# Shaping a minibinder against an ArsR family regulator

The target is an ArsR family transcriptional regulator from Actinomycetes: MKQAGDPLSRVFQALADPTRRGILERLSAGPATVGELSEPFDISAPAISQHLRVLETSGLIERSTRAQWRVCTLRPEPLDAATAWVERNRALWQQKFDRLDDVLTDIRPGHADPTDRGRTPRLKE

The starting design is a 65-residue minibinder: MDDDELDFLIEEYEKFKKKFEERFKDFLKESGDKKVIKLEILYELYKEYLEAQKIYDELMKMLNS

The two are predicted to dock like this:
């Protein structure tokens, strides 16, 4: 919560809401006006505007004016950063899990398979 | 009785590990050259990483005490 100022945390907090995820998915296909974004979700104009404010503050969208229309465009860089973070953390957590599994095997031999701890791989999924 | 809390935490850890691997399989499949990354999966992995840290810290603390 108090880490909400961190750019990566802001991205993930913005992704928590399914409507905001849907807005981002629509924008991945191209720019859209506020009206075009609100129709598929059947929500009020103030509600869609609040979602867009969160997305803009998190850096996930950019707003501009083309003629008299406000146009939203996806900014892909923060999503790329979040994806990279997830990929890096997979490797780190695999190592942490492997170490923990070794310790647990010493204390609770066969905790995943109590009758077969010495013969077959214990961690199958 | 003395080990009931540890056994509970180990059980929670095993459930979490299985769920985490299933989510990441879905993530890898969608992050390939043919599919758009599902934002729901990305968010779920983030939440699971936060939970993983709590479970890991609690187990390691108990095991190292």
């Amino acid at each position: 919560m108090k880490q909400a100022g961190d750019p990566l945390s802001r991205v993930f907090q913005a992704l928590a809401d399914p409507t905001r995820r849907g807005i981002l998915e629509r924008l991945s296909a191209g720019p859209a006006t506020v009206g075009e974004l609100s129709e598929p979700f059947d929500i009020s104009a103030p509600a869609i505007s609040q979602h867009l404010r969160v997305l803009e503050t998190s850096g996930l969208i950019e707003r501009s004016t083309r003629a008299q229309w406000r146009v939203c465009t996806l900014r892909p860089e923060p999503l790329d950063a979040a994806t990279a973070w997830v990929e890096r953390n997979r490797a780190l957590w695999q190592q942490k899990f492997d170490r923990l599994d070794d310790v647990l095997t010493d204390i609770r031999p066969g905790h995943a398979d109590p009758t077969d701890r010495g013969r077959t791989p214990r961690l199958k999924e | 009785m003395d080990d009931d809390e540890l056994d509970f935490l180990i059980e929670e850890y095993e459930k979490f590990k299985k769920k985490f691997e299933e989510r990441f399989k879905d993530f890898l499949k969608e992050s390939g050259d043919k599919k758009v990354i599902k934002l729901e999966i990305l968010y779920e992995l983030y939440k699971e990483y936060l939970e993983a840290q709590k479970i890991y810290d609690e187990l390691m603390k108990m095991l190292n005490s």

The binder's two helices lie across a mostly helical site. Helix 1 runs along target V86 to H111, while helix 2 stretches from a patch around target F12, L15 and L79, past W93, to L104. Every complex here is a model, and every binding outcome a prediction drawn from it. Each trial mutates the best binder so far, called the parent.

## The R21 flank and the aromatic face at W93 and F97

In trial 1, D7S, L39V and E40L give much weaker predicted binding. In the parent, D7 pairs with target R108, L39 nestles among target L15, R21, L24 and L79, and E40 rests on R21. The variant cannot be placed reliably, so lost charge pairing and a smaller side chain at 39 are only possible causes.

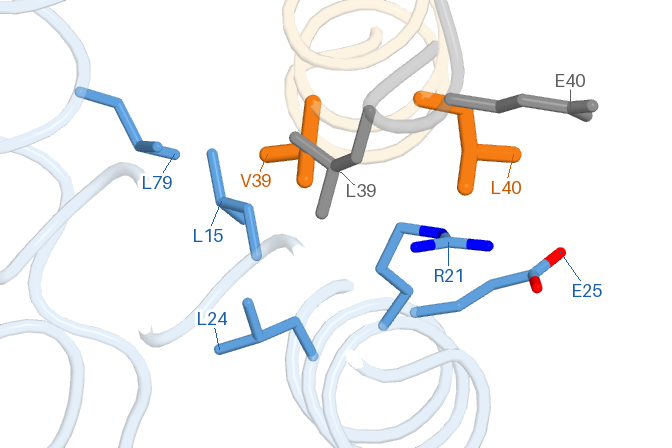
L39V and E40L near target L15, R21, L24 and L79, with old side chains gray, new ones orange and target residues blue. Only one of the repeated predictions is pictured each time, with dashes for its possible hydrogen bonds; the discussion ignores those that don't recur across predictions.

Trial 2, Y49N with Y56F, leaves predicted affinity about level. N49 gives up much of the tyrosine's packing but hydrogen-bonds to target N89 and W93, which may compensate. F56 keeps the contacts with target W93, K96 and L100, suggesting that the hydroxyl adds little.

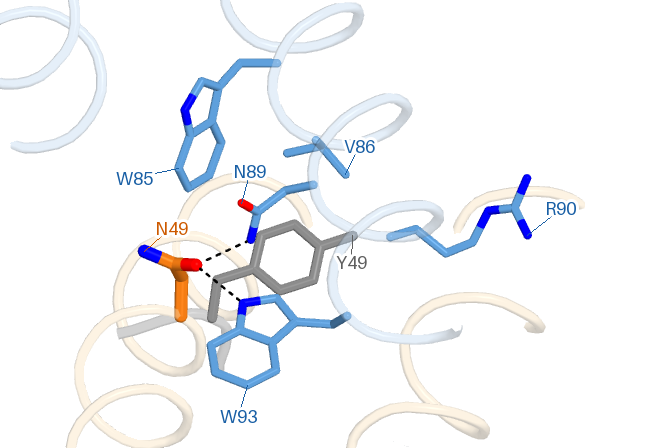
Y49N beside target W85, V86, N89, R90 and W93.

E14D, F16Y and F24L, in trial 3, are computed to be neutral. These helix 1 positions lose contact with target H111, F97 and V86 respectively, while binder F20 gains target W93. The lost contacts appear dispensable here.

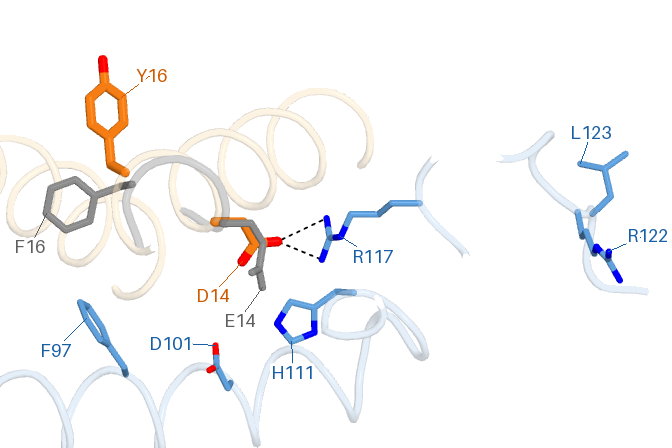
E14D and F16Y with target F97, D101 and H111.

Trial 4 combines K17G, S31V and A52L, with no appreciable change in the prediction. Glycine removes a salt bridge to target D101 and packing on F97, but the larger L52 reaches F97 as well as W93, perhaps offsetting the loss. Loop position 31 stays clear of the target.

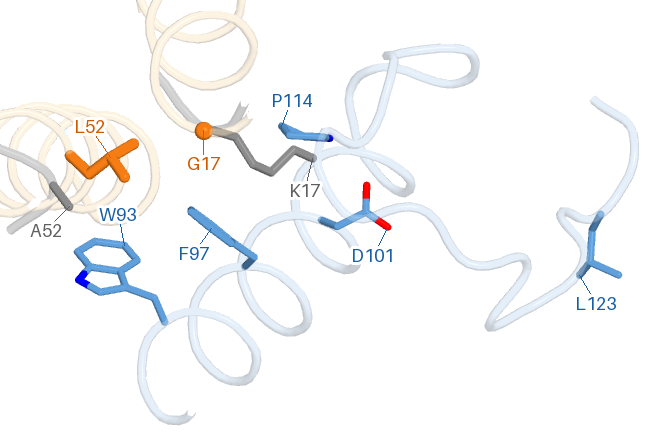
K17G and A52L near target W93, F97 and D101.

Y13W, F16G and E40R finish even with the parent in the prediction for trial 5. W13 still covers target F97, L100 and L104 and hydrogen-bonds to D101. G16 leaves F97, and R40 lies against target R21 despite the charge reversal. The starting design remains the parent.

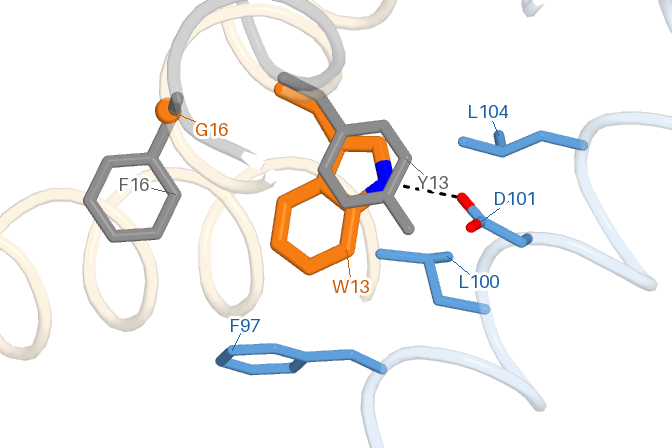
Y13W and F16G beside target F97, L100, D101 and L104.

## The F12 and L15 patch and the R108 end

In trial 6, I10T, F24E and L39W are expected to reduce affinity. T10 retains target H111 but loses L104 and R108, and E24 trades packing on target V86 for a salt bridge with R90. W39 spreads onto target E25 and L74. Lost hydrophobic cover or crowding by the tryptophan could be responsible.

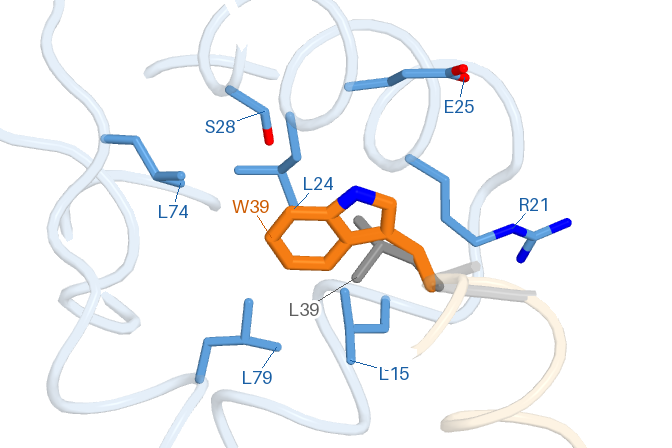
L39W among target L15, R21, L24, E25, L74 and L79.

Predicted binding holds steady in trial 7, with L28V, L42M and L63F. M42 keeps target F12, A82 and V86 and adds T83, while F63 adds L100 to its hydrophobic neighbors on the target. Position 28 makes no lasting contact. Extra packing brings no evident gain.

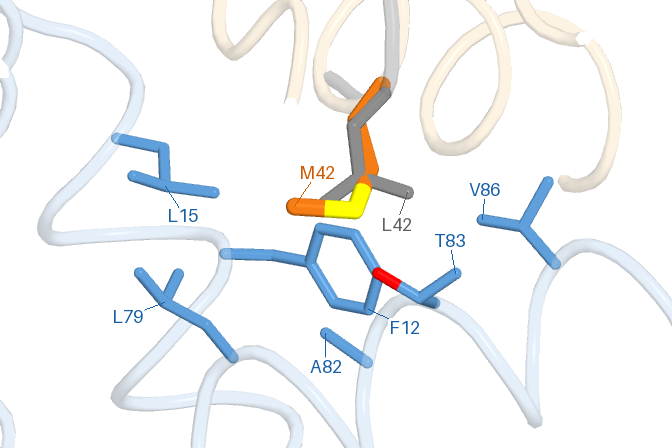
L42M near target F12, A82, T83 and V86.

Trial 8 pairs I10V with Y49F and is computed to make little difference. V10 touches only target L104. F49 cannot make the tyrosine's hydrogen bonds to the backbone of target V86 and R90, but its ring still lies against W85, V86 and W93, so those bonds seem optional.

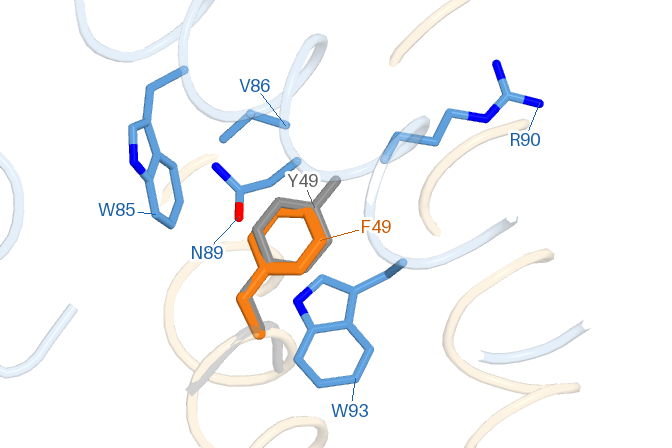
Y49F against target W85, V86, N89, R90 and W93.

With E14L, K18E and Y46D, the trial 9 variant is predicted to bind more weakly. L14 escapes a like-charge approach to target D101 but loses its hydrogen bond to H111, and position 18 stays off the interface. D46 leaves target W85 and pairs with K2. Placing a carboxylate against target F12 may cost more than that salt bridge returns.

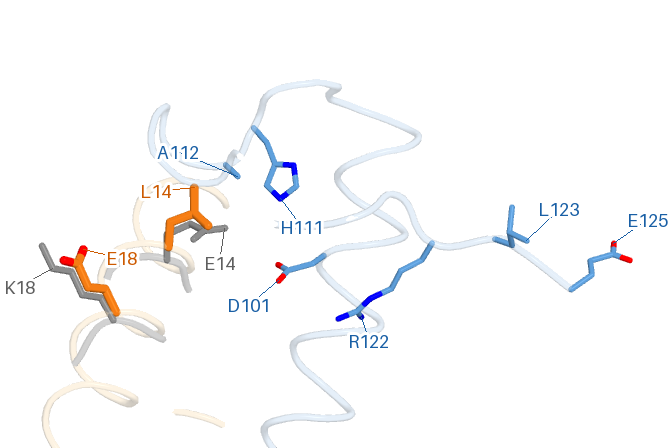
E14L and K18E near target D101, H111 and A112.

L6P, L28K and L42N, in trial 10, are computed to be strongly unfavorable, and the model finds no dependable placement. The parent's L6 only grazes target I107 and R108, and L28 has no stable partner. Proline may disrupt helix 1, however, and asparagine is a poor chemical match for target F12, A82 and V86, where L42 sits.

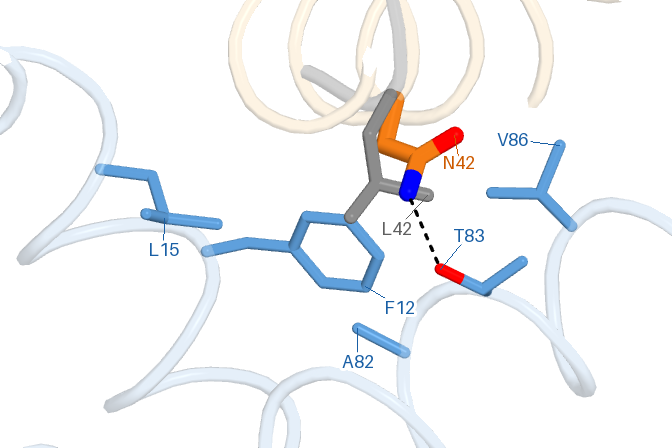
L42N with target F12, L15, A82, T83 and V86.

## From K96 and F97 to the loop beside R21

Trial 11 introduces E40K, A52V and Y56T and comes out ahead in the prediction, becoming the parent. K40 still rests on target R21, V52 shifts from target W93 to F97, and the smaller T56 leaves W93 while keeping K96 and L100. Binder F16, L42 and Y43 also shed contacts, so the modeled contacts do not readily explain the gain.

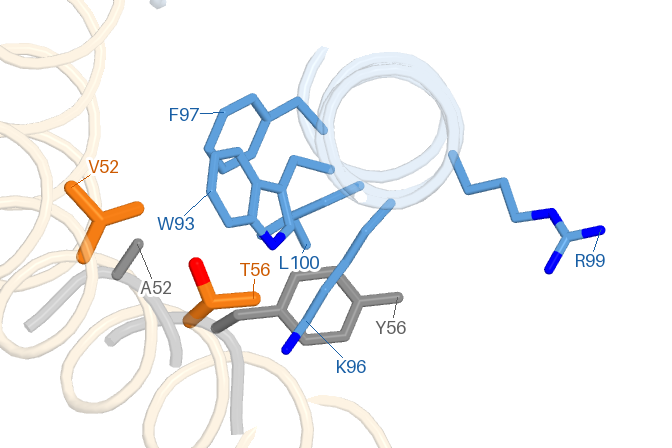
Y56T and A52V near target W93, K96, F97 and L100.

In trial 12, L6E, E11D and K17I are expected to reduce affinity sharply, and the binder's position becomes uncertain. The parent's E11 pairs with target R117, and K17 with target D101. Losing the latter bridge was tolerated with K17G, so it is unlikely to be the whole explanation. Position 6 contacts the target only marginally, though it might support the binder's fold.

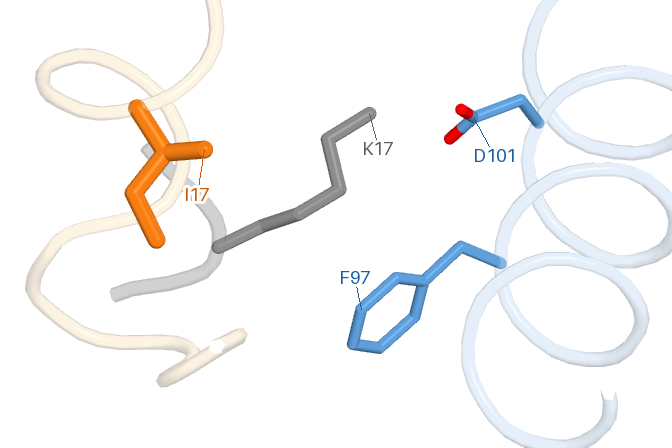
K17I beside target F97 and D101, with the variant laid onto the parent's pose.

Predicted binding is stronger in trial 13 with V36E and the reversion V52A, and both are carried forward. Where V36 leaned on target E25, E36 forms a salt bridge with R21 and a backbone hydrogen bond to E25. A52 returns to target W93, and binder K34 settles onto target S28 and L79. The gain plausibly comes from anchoring the start of helix 2, although neither mutation is tested alone.

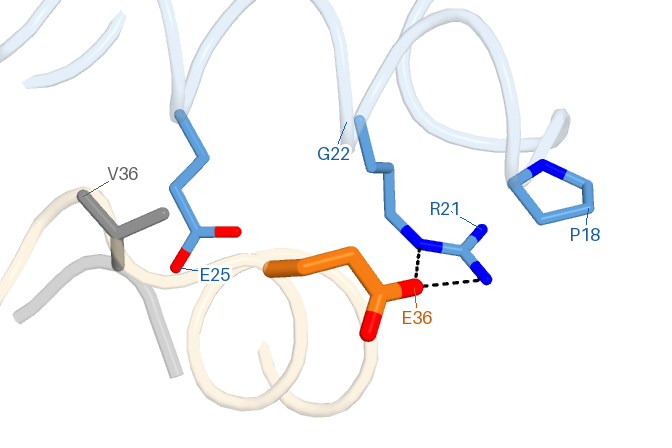
V36E near target P18, R21, G22 and E25, with the old binder laid onto the new pose.

K35I, E36A and Y49F come out behind in the prediction for trial 14. I35 meets target E25 and F49 broadens its packing to target V86 and R90, but A36 cannot form the salt bridge with target R21. Since Y49F was tolerated in trial 8, suspicion falls on the two changes around the loop.

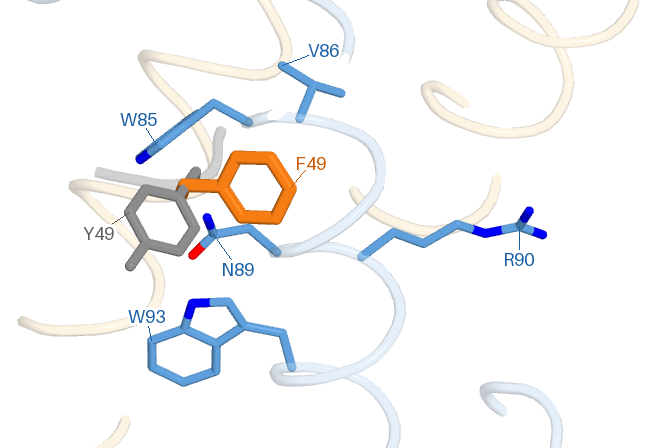
Y49F beside target W85, V86, N89, R90 and W93.

## The charged rim at R90, R99 and D101

Trial 15, with L28D, Y46S and Y49F, is computed to be favorable and supplies the next parent. D28 turns a glancing contact with target R90 into a salt bridge. S46 releases target M1 and W85 while staying on F12, and F49 packs as in trial 14. Y49F has now accompanied neutral, unfavorable and favorable predictions, so the new bridge or the reduced bulk at 46 is the likelier cause.

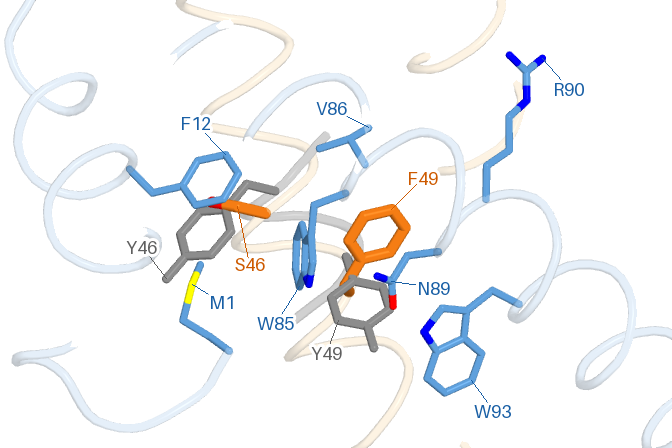
Y49F and Y46S with target M1, F12, W85, V86 and W93.

Y13K, Q53K and M60E are expected to enhance affinity in trial 16, and all are kept. K13 gives up target L104 but stays on F97 and L100, replacing a hydrogen bond to D101 with a salt bridge. E60 likewise retains target L100 while pairing with R99, whereas K53 scarcely reaches target W93. Binder K35 and D57 also gain bridges, to target E25 and K96. Long charged side chains probably suit this rim because their stems cover nonpolar surface while their tips meet opposite charges.

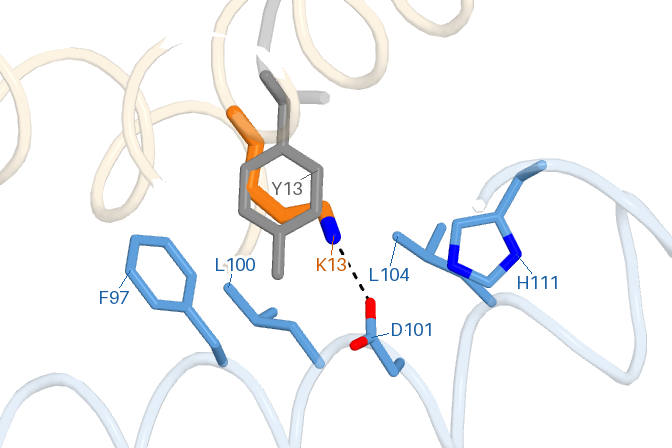
Y13K near target F97, L100, D101 and L104.

In trial 17, F20Y, S46Y and L50I are predicted to bind far more weakly. Y20 leaves target W93 and hydrogen-bonds to the backbone of R90. Y46 regains target W85, I50 loses target M1, and the bridge from binder K35 to target E25 disappears. Earlier parents carried Y46, so disturbed aromatic packing at position 20 is a reasonable suspect, though an unproven one.

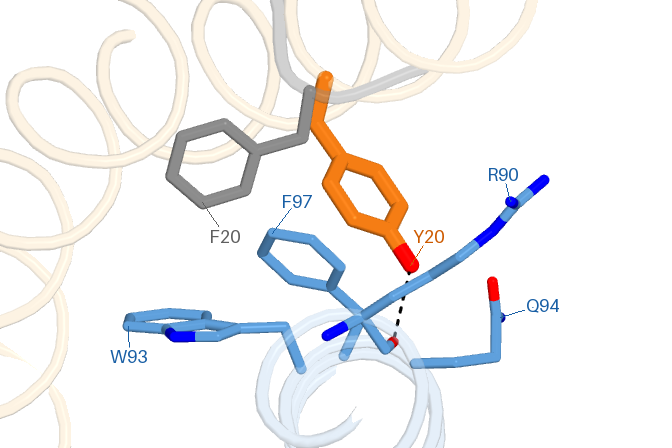
F20Y among target R90, W93, Q94 and F97.

## What this target wants from a binder

The best design is the trial 16 variant, with far stronger predicted binding than the start and a confidently modeled interface: MDDDELDFLIEEKEKFKKKFEERFKDFDKESGDKKEIKLKILYELSKEFLEAKKITDELEKMLNS

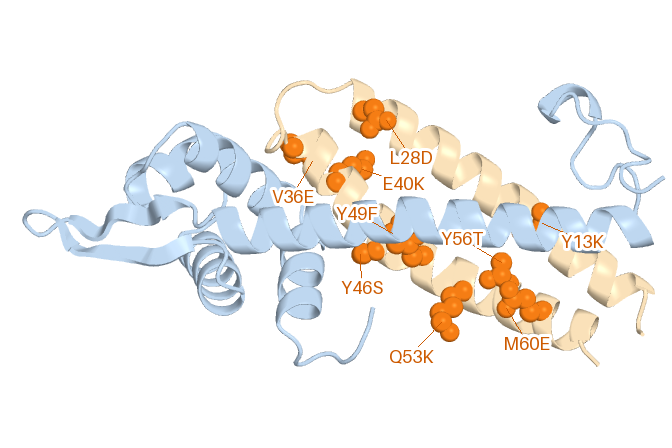
The final complex, with the target pale blue, the binder pale orange and side chains that differ from the start as orange spheres.

The predictions favor a hydrophobic center bordered by complementary charges. Binder L39, L42 and Y43 cover the patch around target L15. F20, F24 and F49 put aromatic rings on the face formed by target V86, W93 and F97, and I10, L59 and L63 cover the stretch from target L100 to L104. Small residues suffice at binder positions 46, 52 and 56.

At the rim, the favored design sets acids against the target's basic residues: D3 and D7 at R108, D28 at R90, E36 at R21, D57 at K96 and E60 at R99. Binder lysines face the target's acids, with K13 and K17 at D101, K34 at D80 and K35 at E25.

The predictions argue for caution in replacing binder L6 or L39, removing the acid at 7 or 36, or adding polar groups at 20 and 42. They also disfavor variants with an acid at 24 or 46, even though each forms a salt bridge. Because every trial changes several residues, these preferences remain inferences from combinations.